Designing a minibinder for a mannitol-specific phosphotransferase enzyme IIA component

The target, from Amycolatopsis, has this sequence: MTKEKLLPLHVHAVELGVAAATRWEALAHIGNALESAGSVHTGYRDSLHAREHRASTYLGYGIAVPHGLHIHDYLLVNPGLVVTRFTDPVPWDGEKVSLCIAIAASAAEHVDILCRITALFVDPVRLAVLRTSEDPDEIARILREV

The starting binder, a 67-residue miniprotein, has this one: MKEKIEFDKKDLERLLREYLSQKSGSFDSDDFFKFLKKNSEYSEVYRKLKKVFKNLQKILNAYYSER

Backbone model:
């Protein structure tokens, strides 16, 4: 019997209190954070922008999951997450976003990561921590263990 | 007399993966809701997540639409 290996998700950074007036400013910040963390090569920020233009990455409850187009997977270096919580909710294609969980992952891992994050939405306690905690390590731990 | 059956994260995660495996990665939120209903005893919690599933559909469709 073949068993799948599920690894803890890499959480490269958690940034609280970030200011952005638009989702495009938010994505620019997030792209810079991914690049600075060594998660992606230069240019991935543009892929985040292009992907969001195709359809919103808003998932629910004020949370978006920005990521790039899979055709730009060649820019990935170290798969993982960057978490950004905004001081004020960011206008996001008719919704308001307070938290971004950005995903830098290849197509092989992307669906698995989305399933793991989406399933978190049944856990109101953990979801509340993601949305309100002032402890970046607490937030990172929840997502690493997702 | 009525017992509330609680799904945890692992249950939903498993069902999402199972559904996506059967559909070769395609995700249709209305069909997934029907898939969940086949497991009877689902609580109102899953109705609250219906919009999340519709958003997941949009997210996955946009991710895979260019080849």
């Amino acid at each position: 019997m073949t068993k799948e290996k599920l690894l803890p998700l890499h959480v490269h950074a958690v940034e609280l209190g970030v200011a952005a007036a638009t989702r495009w400013e938010a994505l620019a910040h997030i792209g810079n954070a991914l690049e600075s963390a060594g998660s992606v090569h230069t240019g991935y920020r543009d892929s985040l922008h292009a992907r969001e233009h195709r359809a919103s990455t808003y998932l629910g409850y004020g949370i978006a999951v920005p990521h790039g187009l899979h055709i730009h997977d060649y820019l990935l270096v170290n798969p993982g997450l960057v978490v950004t919580r905004f001081t004020d909710p960011v206008p996001w294609d008719g919704e308001k976003v307070s938290l971004c969980i950005a995903i830098a992952a290849s197509a092989a891992e992307h669906v698995d990561i989305l399933c793991r994050i989406t399933a978190l939405f049944v856990d109101p306690v953990r979801l509340a921590v993601l949305r309100t905690s002032e402890d970046p390590d607490e937030i990172a731990r929840i997502l690493r263990e997702v | 007399m009525k017992e509330k059956i609680e799904f945890d994260k692992k249950d939903l995660e498993r069902l999402l993966r199972e559904y996506l495996s059967q559909k070769s990665g395609s995700f249709d939120s209305d069909d997934f809701f029907k898939f969940l209903k086949k497991n009877s005893e689902y609580s109102e919690v899953y109705r609250k997540l219906k919009k999340v599933f519709k958003n997941l559909q949009k997210i996955l469709n946009a991710y895979y639409s260019e080849r």

The site is a largely helical stretch of the target from A107 to L127, together with a neighboring region from R51 to I71 that is mostly loop. The binder meets it with helices 1 and 3. Every structure and binding outcome here is a computational prediction, not a measurement. Each mutant is made from the current lead, initially the starting binder, and compared with it.

Q: Binder L16, in helix 1, rests against target C115 and T118. Does L16V make the association less stable?

A: Yes, it is predicted to be less stable. The mutant has no reliable modelled pose, so its contacts are unknown. The shorter, branched valine may fail to reach the target helix.

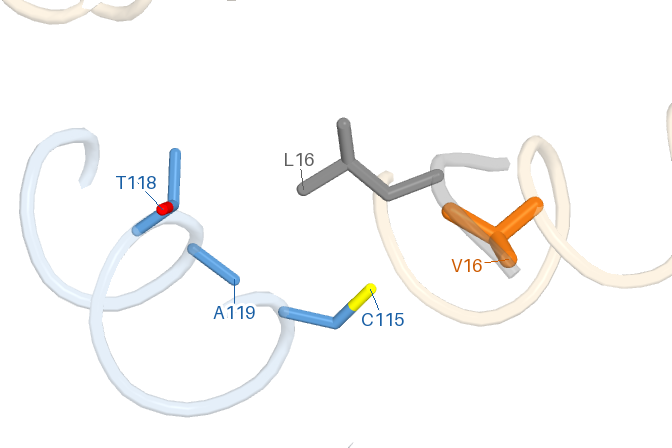
L16V laid onto the earlier pose near target C115, T118 and A119, with the old side chain gray, the new one orange and target residues blue. The close-ups each come from a single predicted structure, whose polar contacts are dashed; only those that persist from model to model count as bonds in the text.

Q: Binder L20, also in helix 1, grazes target V111 and C115. A mutant combining L16V with L20F binds about as well as the current lead: true or false?

A: False; it is predicted to bind worse. F20 lies against C115, but V16 only brushes target V122, and binder K9 loses packing contacts. A larger neighbor apparently cannot make up for shortening L16.

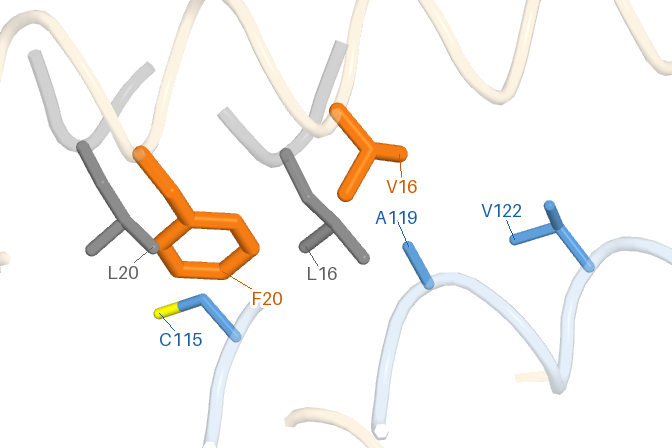
L16V and L20F near target C115, A119 and V122, with the old binder laid onto the new pose.

Q: Is the binder improved by L20E, which puts a charge at that light contact with target V111 and C115?

A: It appears not; predicted binding worsens. E20 makes no lasting contact, and binder K9 and E13 lose some packing. A carboxylate probably suits this nonpolar spot poorly.

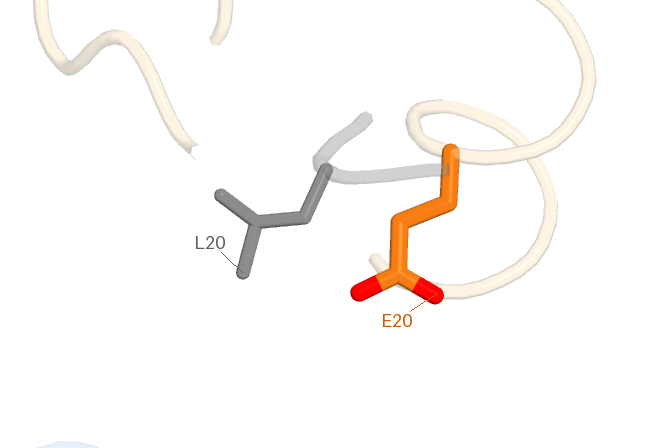
L20E, with the old binder laid onto the new pose and no target residue close enough to draw.

Q: Suppose L20A trims the same leucine beside target V111 and C115. What happens to binding?

A: It is predicted to weaken, and no dependable pose emerges. Since alanine adds no charge, the leucine's bulk seems to matter, perhaps by supporting the binder's own fold.

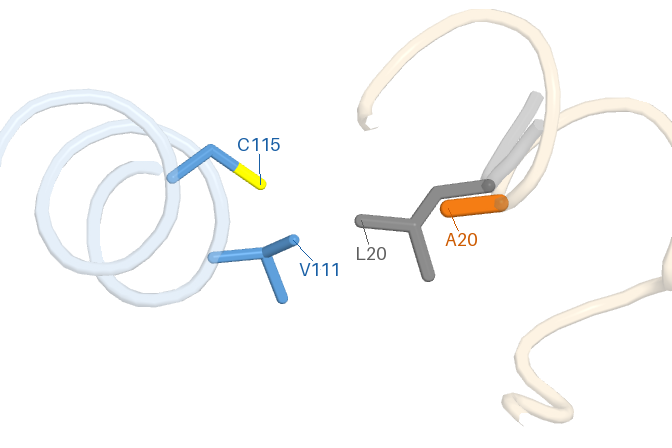
L20A beside target V111 and C115.

Q: In helix 1, binder K9 hydrogen-bonds to the target's R116 backbone and touches A119, L120 and V146. Binder R17 touches target C115 and forms a salt bridge with D112, but sits near the like-charged R116. Are K9E and R17K together likely to make the binder stickier?

A: Yes, it is predicted to be stickier, and this mutant becomes the current lead. E9 forms a salt bridge with target R126, despite lying near D123. K17 keeps the D112 bridge without the close approach to R116. Better charge matching may explain the gain, though neither substitution is tested alone.

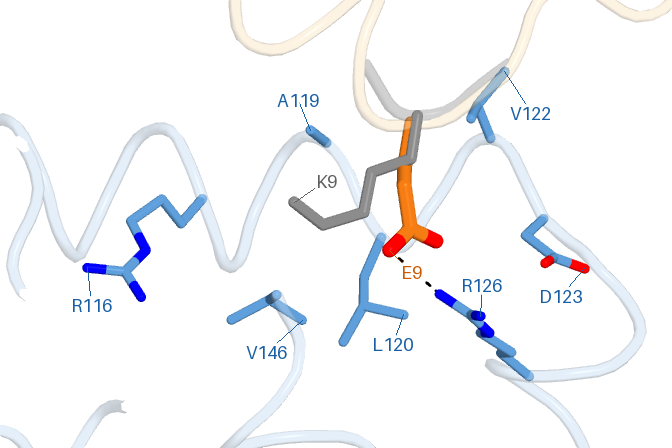
K9E among target R116, A119, L120, V122, D123, R126 and V146.

Q: Binder I5, in a loop, has no regular target contact. Y63, in helix 3, lies against target A107, H110 and V111 and hydrogen-bonds to the A107 backbone. Do I5V and Y63M make the association less stable?

A: No, it is predicted to become more stable, and both are kept. V5 stays off the target, while M63 settles against target H67, H110 and L114. Flexible methionine may fit there better than a rigid ring, but I5V could also contribute.

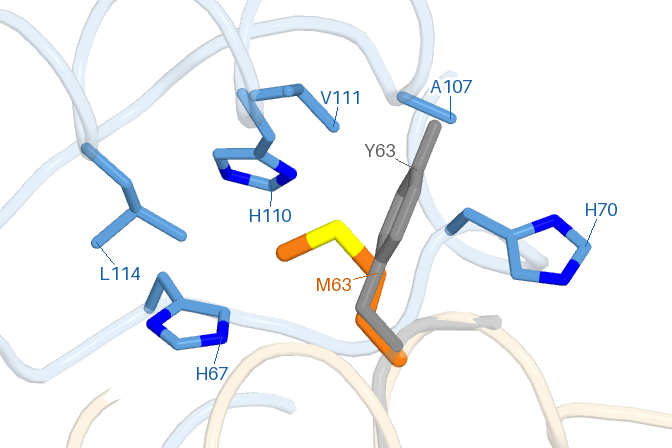
Y63M among target H67, H70, A107, H110, V111 and L114.

Q: Binder E9 touches target A119 and pairs with R126 near D123, while K58, in helix 3, skims target A55. With E9Q and K58A, binding stays about equal: true or false?

A: True, according to the prediction, so the current lead stays. Q9 hydrogen-bonds to R126 and touches A119 and L120, while A58 makes no stable contact. A neutral polar partner for R126 may suffice, perhaps because it also avoids repulsion from D123.

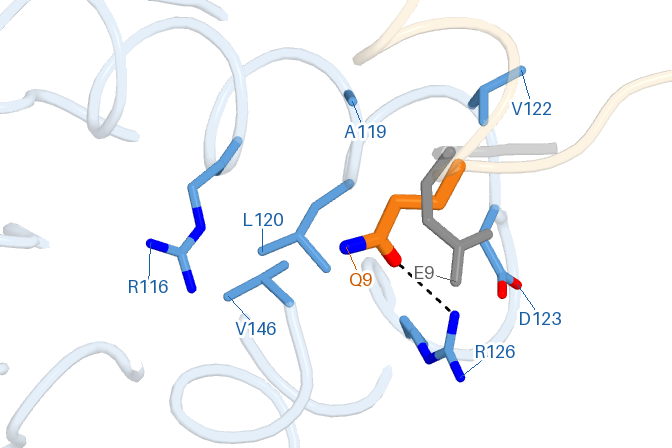
E9Q among target R116, A119, L120, V122, D123, R126 and V146.

Q: Binder V45, in helix 3, only just reaches target V122. Is the binder improved by V45A?

A: It appears so; predicted binding improves, and A45 is carried forward. The alanine has no persistent target contact, so the gain is not explained by new packing. Alanine's greater preference for helices is one possibility.

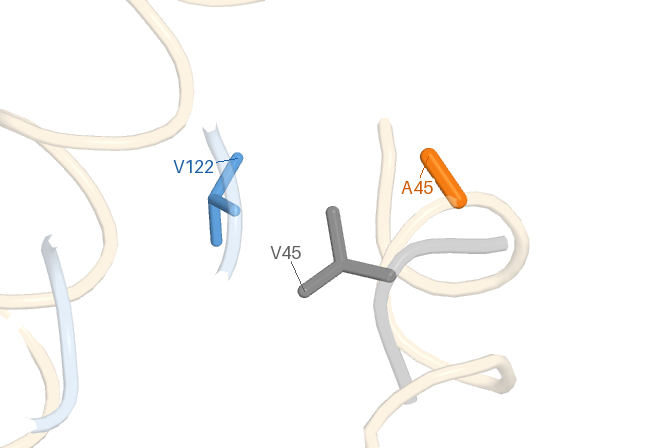
V45A near target V122.

Q: Binder E13 touches target R116 near the like-charged D112, and L16 contacts C115 and T118. In helix 3, binder R47 is clear of the target and K48 brushes Y61. Suppose E13A, L16I, R47E and K48R are introduced together. What happens?

A: Binding would probably weaken, by the prediction. A13 still touches R116, E47 stays clear, and R48 makes backbone hydrogen bonds with target Y61 and V122. I16 keeps C115 but loses T118. That echoes the trouble with valine here, although no single substitution can be blamed.

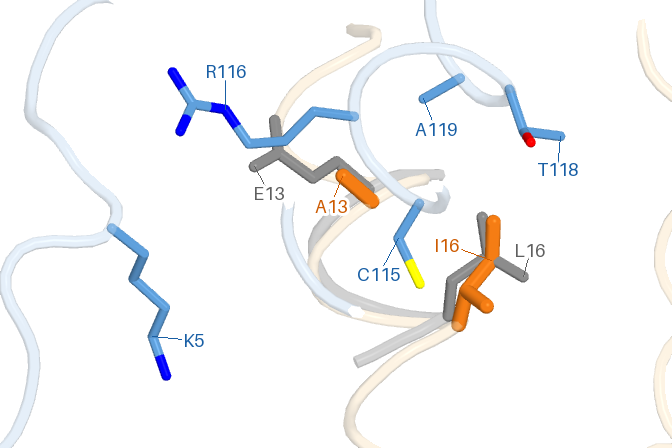
E13A and L16I near target K5, C115, R116, T118 and A119.

Q: Binder L20 still lies at the edge of target V111 and C115. Is L20N likely to make the binder stickier?

A: No, it is predicted to be far less sticky. N20 touches V111, but binder L16 loses its hold on target T118. Leucine at position 20 may help seat helix 1 in a way that none of the replacements does.

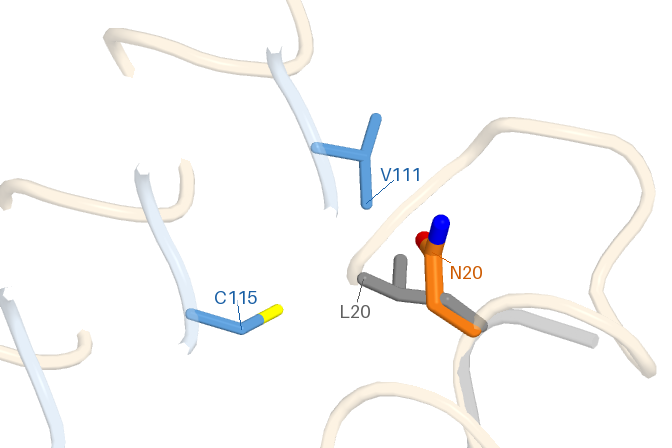
L20N beside target V111 and C115.

Q: Binder D8, in the loop before helix 1, grazes target V122. Does D8T make the association less stable?

A: No, predicted stability is about the same, and the current lead stays. T8 grazes V122 too, suggesting that this peripheral position matters little.

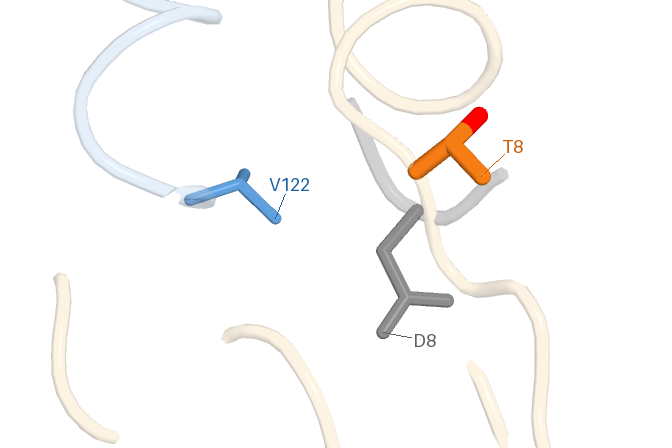
D8T near target V122.

Q: Binder D8 lies by target V122, E13 by R116 and D112, and K48 by Y61, while S65 has no consistent contact. A mutant with D8T, E13D, K48R and S65A binds about as well as the current lead: true or false?

A: False; it is predicted to bind better and becomes the current lead. D13 keeps R116 without crowding D112, and R48 makes backbone hydrogen bonds with Y61 and V122. T8 and A65 add no contacts. Less repulsion and extra hydrogen bonding are plausible causes, but the credit cannot be divided, and R48 has also appeared in a less successful mutant.

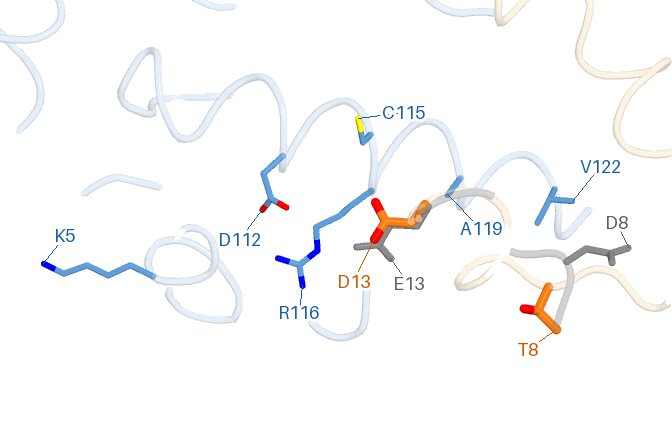
E13D and D8T near target K5, D112, C115, R116, A119 and V122.

Q: Binder L12, in helix 1, sits against target A119. Is the binder improved by L12A?

A: It appears not; predicted binding worsens sharply. A12 still touches A119, so the contact pattern alone does not explain the drop. Leucine probably fills space between the helices that a methyl group leaves empty.

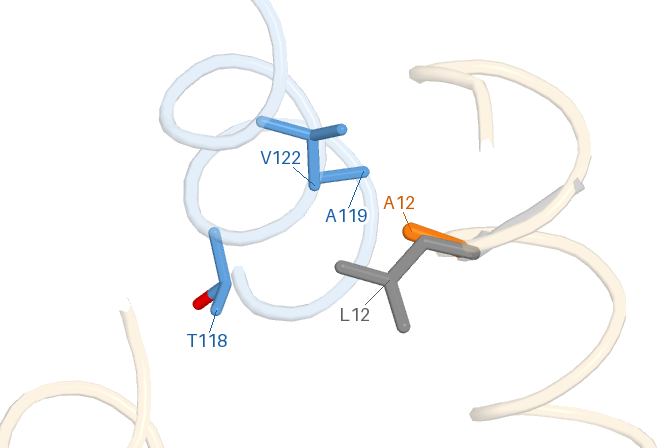
L12A near target T118, A119 and V122.

Q: Binder R47 has no settled contact with the target. Suppose R47E is introduced alone. What happens to binding?

A: Little change is predicted, and R47 stays. E47 is equally detached, which probably explains why reversing the charge is tolerated.

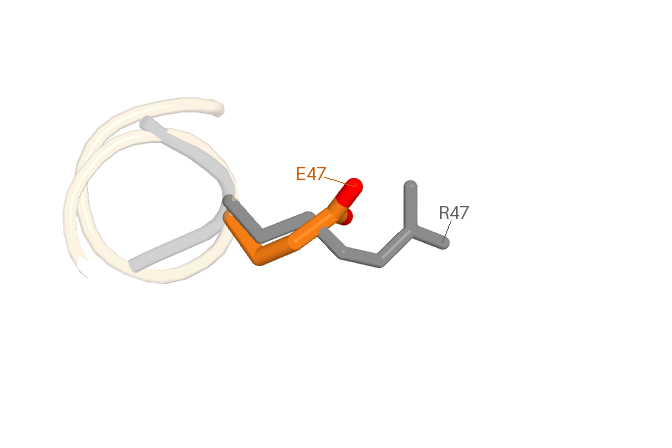
R47E, with no target residue close enough to draw.

Q: Binder A45 skims target V122, and R48 makes backbone hydrogen bonds with Y61 and V122. Are A45F and R48E likely to make the binder stickier?

A: No, it is predicted to be less sticky. F45 finds no lasting contact, and E48 merely brushes Y61, with the hydrogen bonds gone. Glutamate cannot donate hydrogen bonds as arginine does, though bulk at position 45 may also hurt.

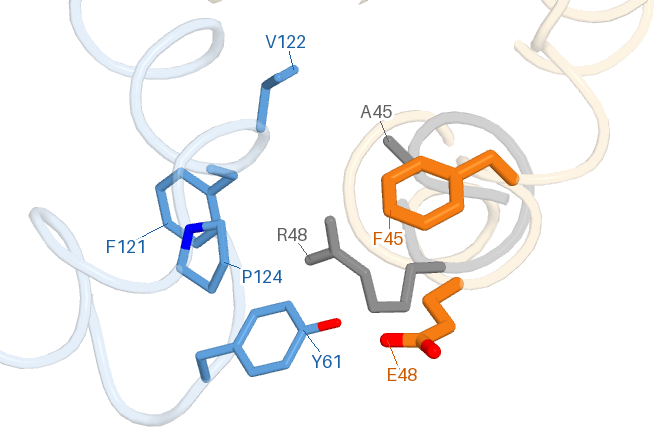
R48E and A45F near target Y61, F121, V122 and P124.

Q: Binder E9 touches target A119 and L120 and pairs with R126. In helix 3, binder F53 contacts target T118, A62 grazes R51 and A55, and Y64 contacts V111. Do E9T, F53Y, A62G and Y64F make the association less stable?

A: Yes, it is predicted to be much less stable, with no trustworthy pose. Threonine may be too short for R126, glycine may loosen the helix, and tyrosine may bury a hydroxyl, but these possibilities cannot be separated.

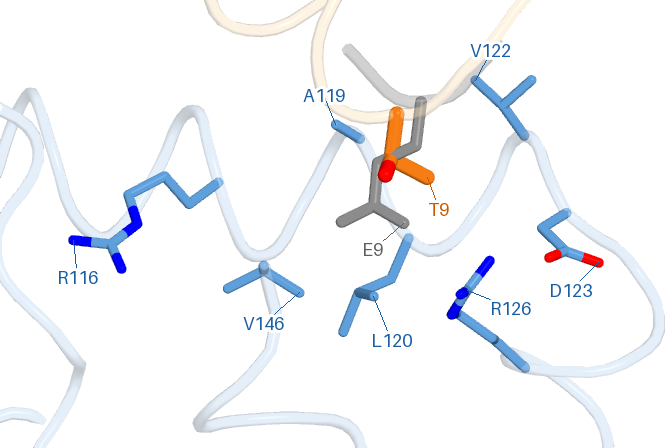
E9T among target R116, A119, L120, V122, D123, R126 and V146.

Q: Binder F7, in the loop before helix 1, leans on target V122. The F7L mutant binds about as well as the current lead: true or false?

A: False; it is predicted to bind better, and L7 is kept. It still contacts V122, and binder A45 now nestles there too. Binder R48 trades its hydrogen bond with target Y61 for packing, and E9 gains contact with D123. The smaller side chain may let its neighbors settle closer.

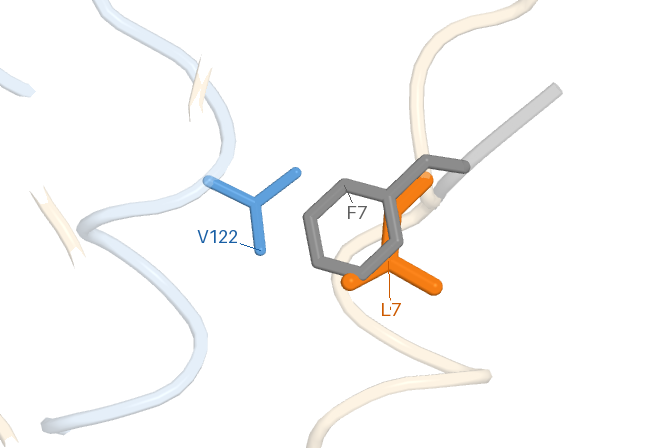
F7L beside target V122.

That mutant is the best design overall, carrying I5V, F7L, D8T, K9E, E13D, R17K, V45A, K48R, Y63M and S65A. Its interface is modelled with confidence, and it is predicted to bind far better than the starting binder.

Its sequence is: MKEKVELTEKDLDRLLKEYLSQKSGSFDSDDFFKFLKKNSEYSEAYRRLKKVFKNLQKILNAMYAER

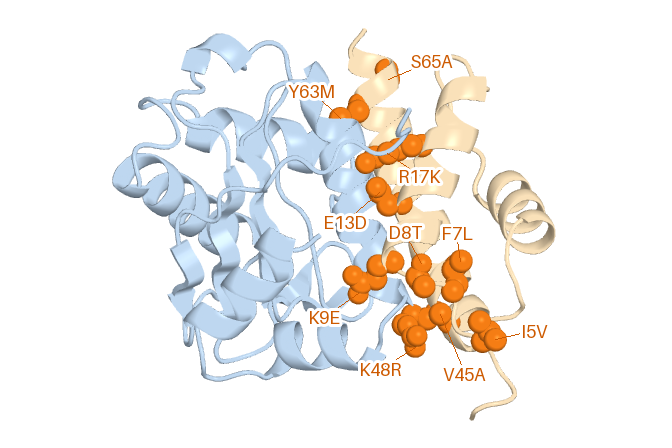
The final complex, with the target pale blue, the binder pale orange and side chains that differ from the start as orange spheres.

What this target wants, as the predictions have it, is nonpolar packing with well-placed polar groups around it. They favor leucine at binder positions 12 and 16, against target C115, T118, A119 and V122, and at position 20 despite its light contact. Near target V122, they prefer L7 to phenylalanine and A45 to valine. Binder L49, V52, F53, L56 and I59 cover target L59, Y61, L114, T118 and F121, though none is tested alone.

The favored combinations also include binder M63 against target H110 and L114, glutamate or glutamine at position 9 for target R126, D13 beside R116, K17 for D112, and R48 donating hydrogen bonds to the target backbone. Binder positions 8 and 47 appear tolerant. The predictions argue against shrinking L12, using valine or isoleucine at position 16, making L20 small or polar, and combining a bulky residue at 45 with an acidic one at 48.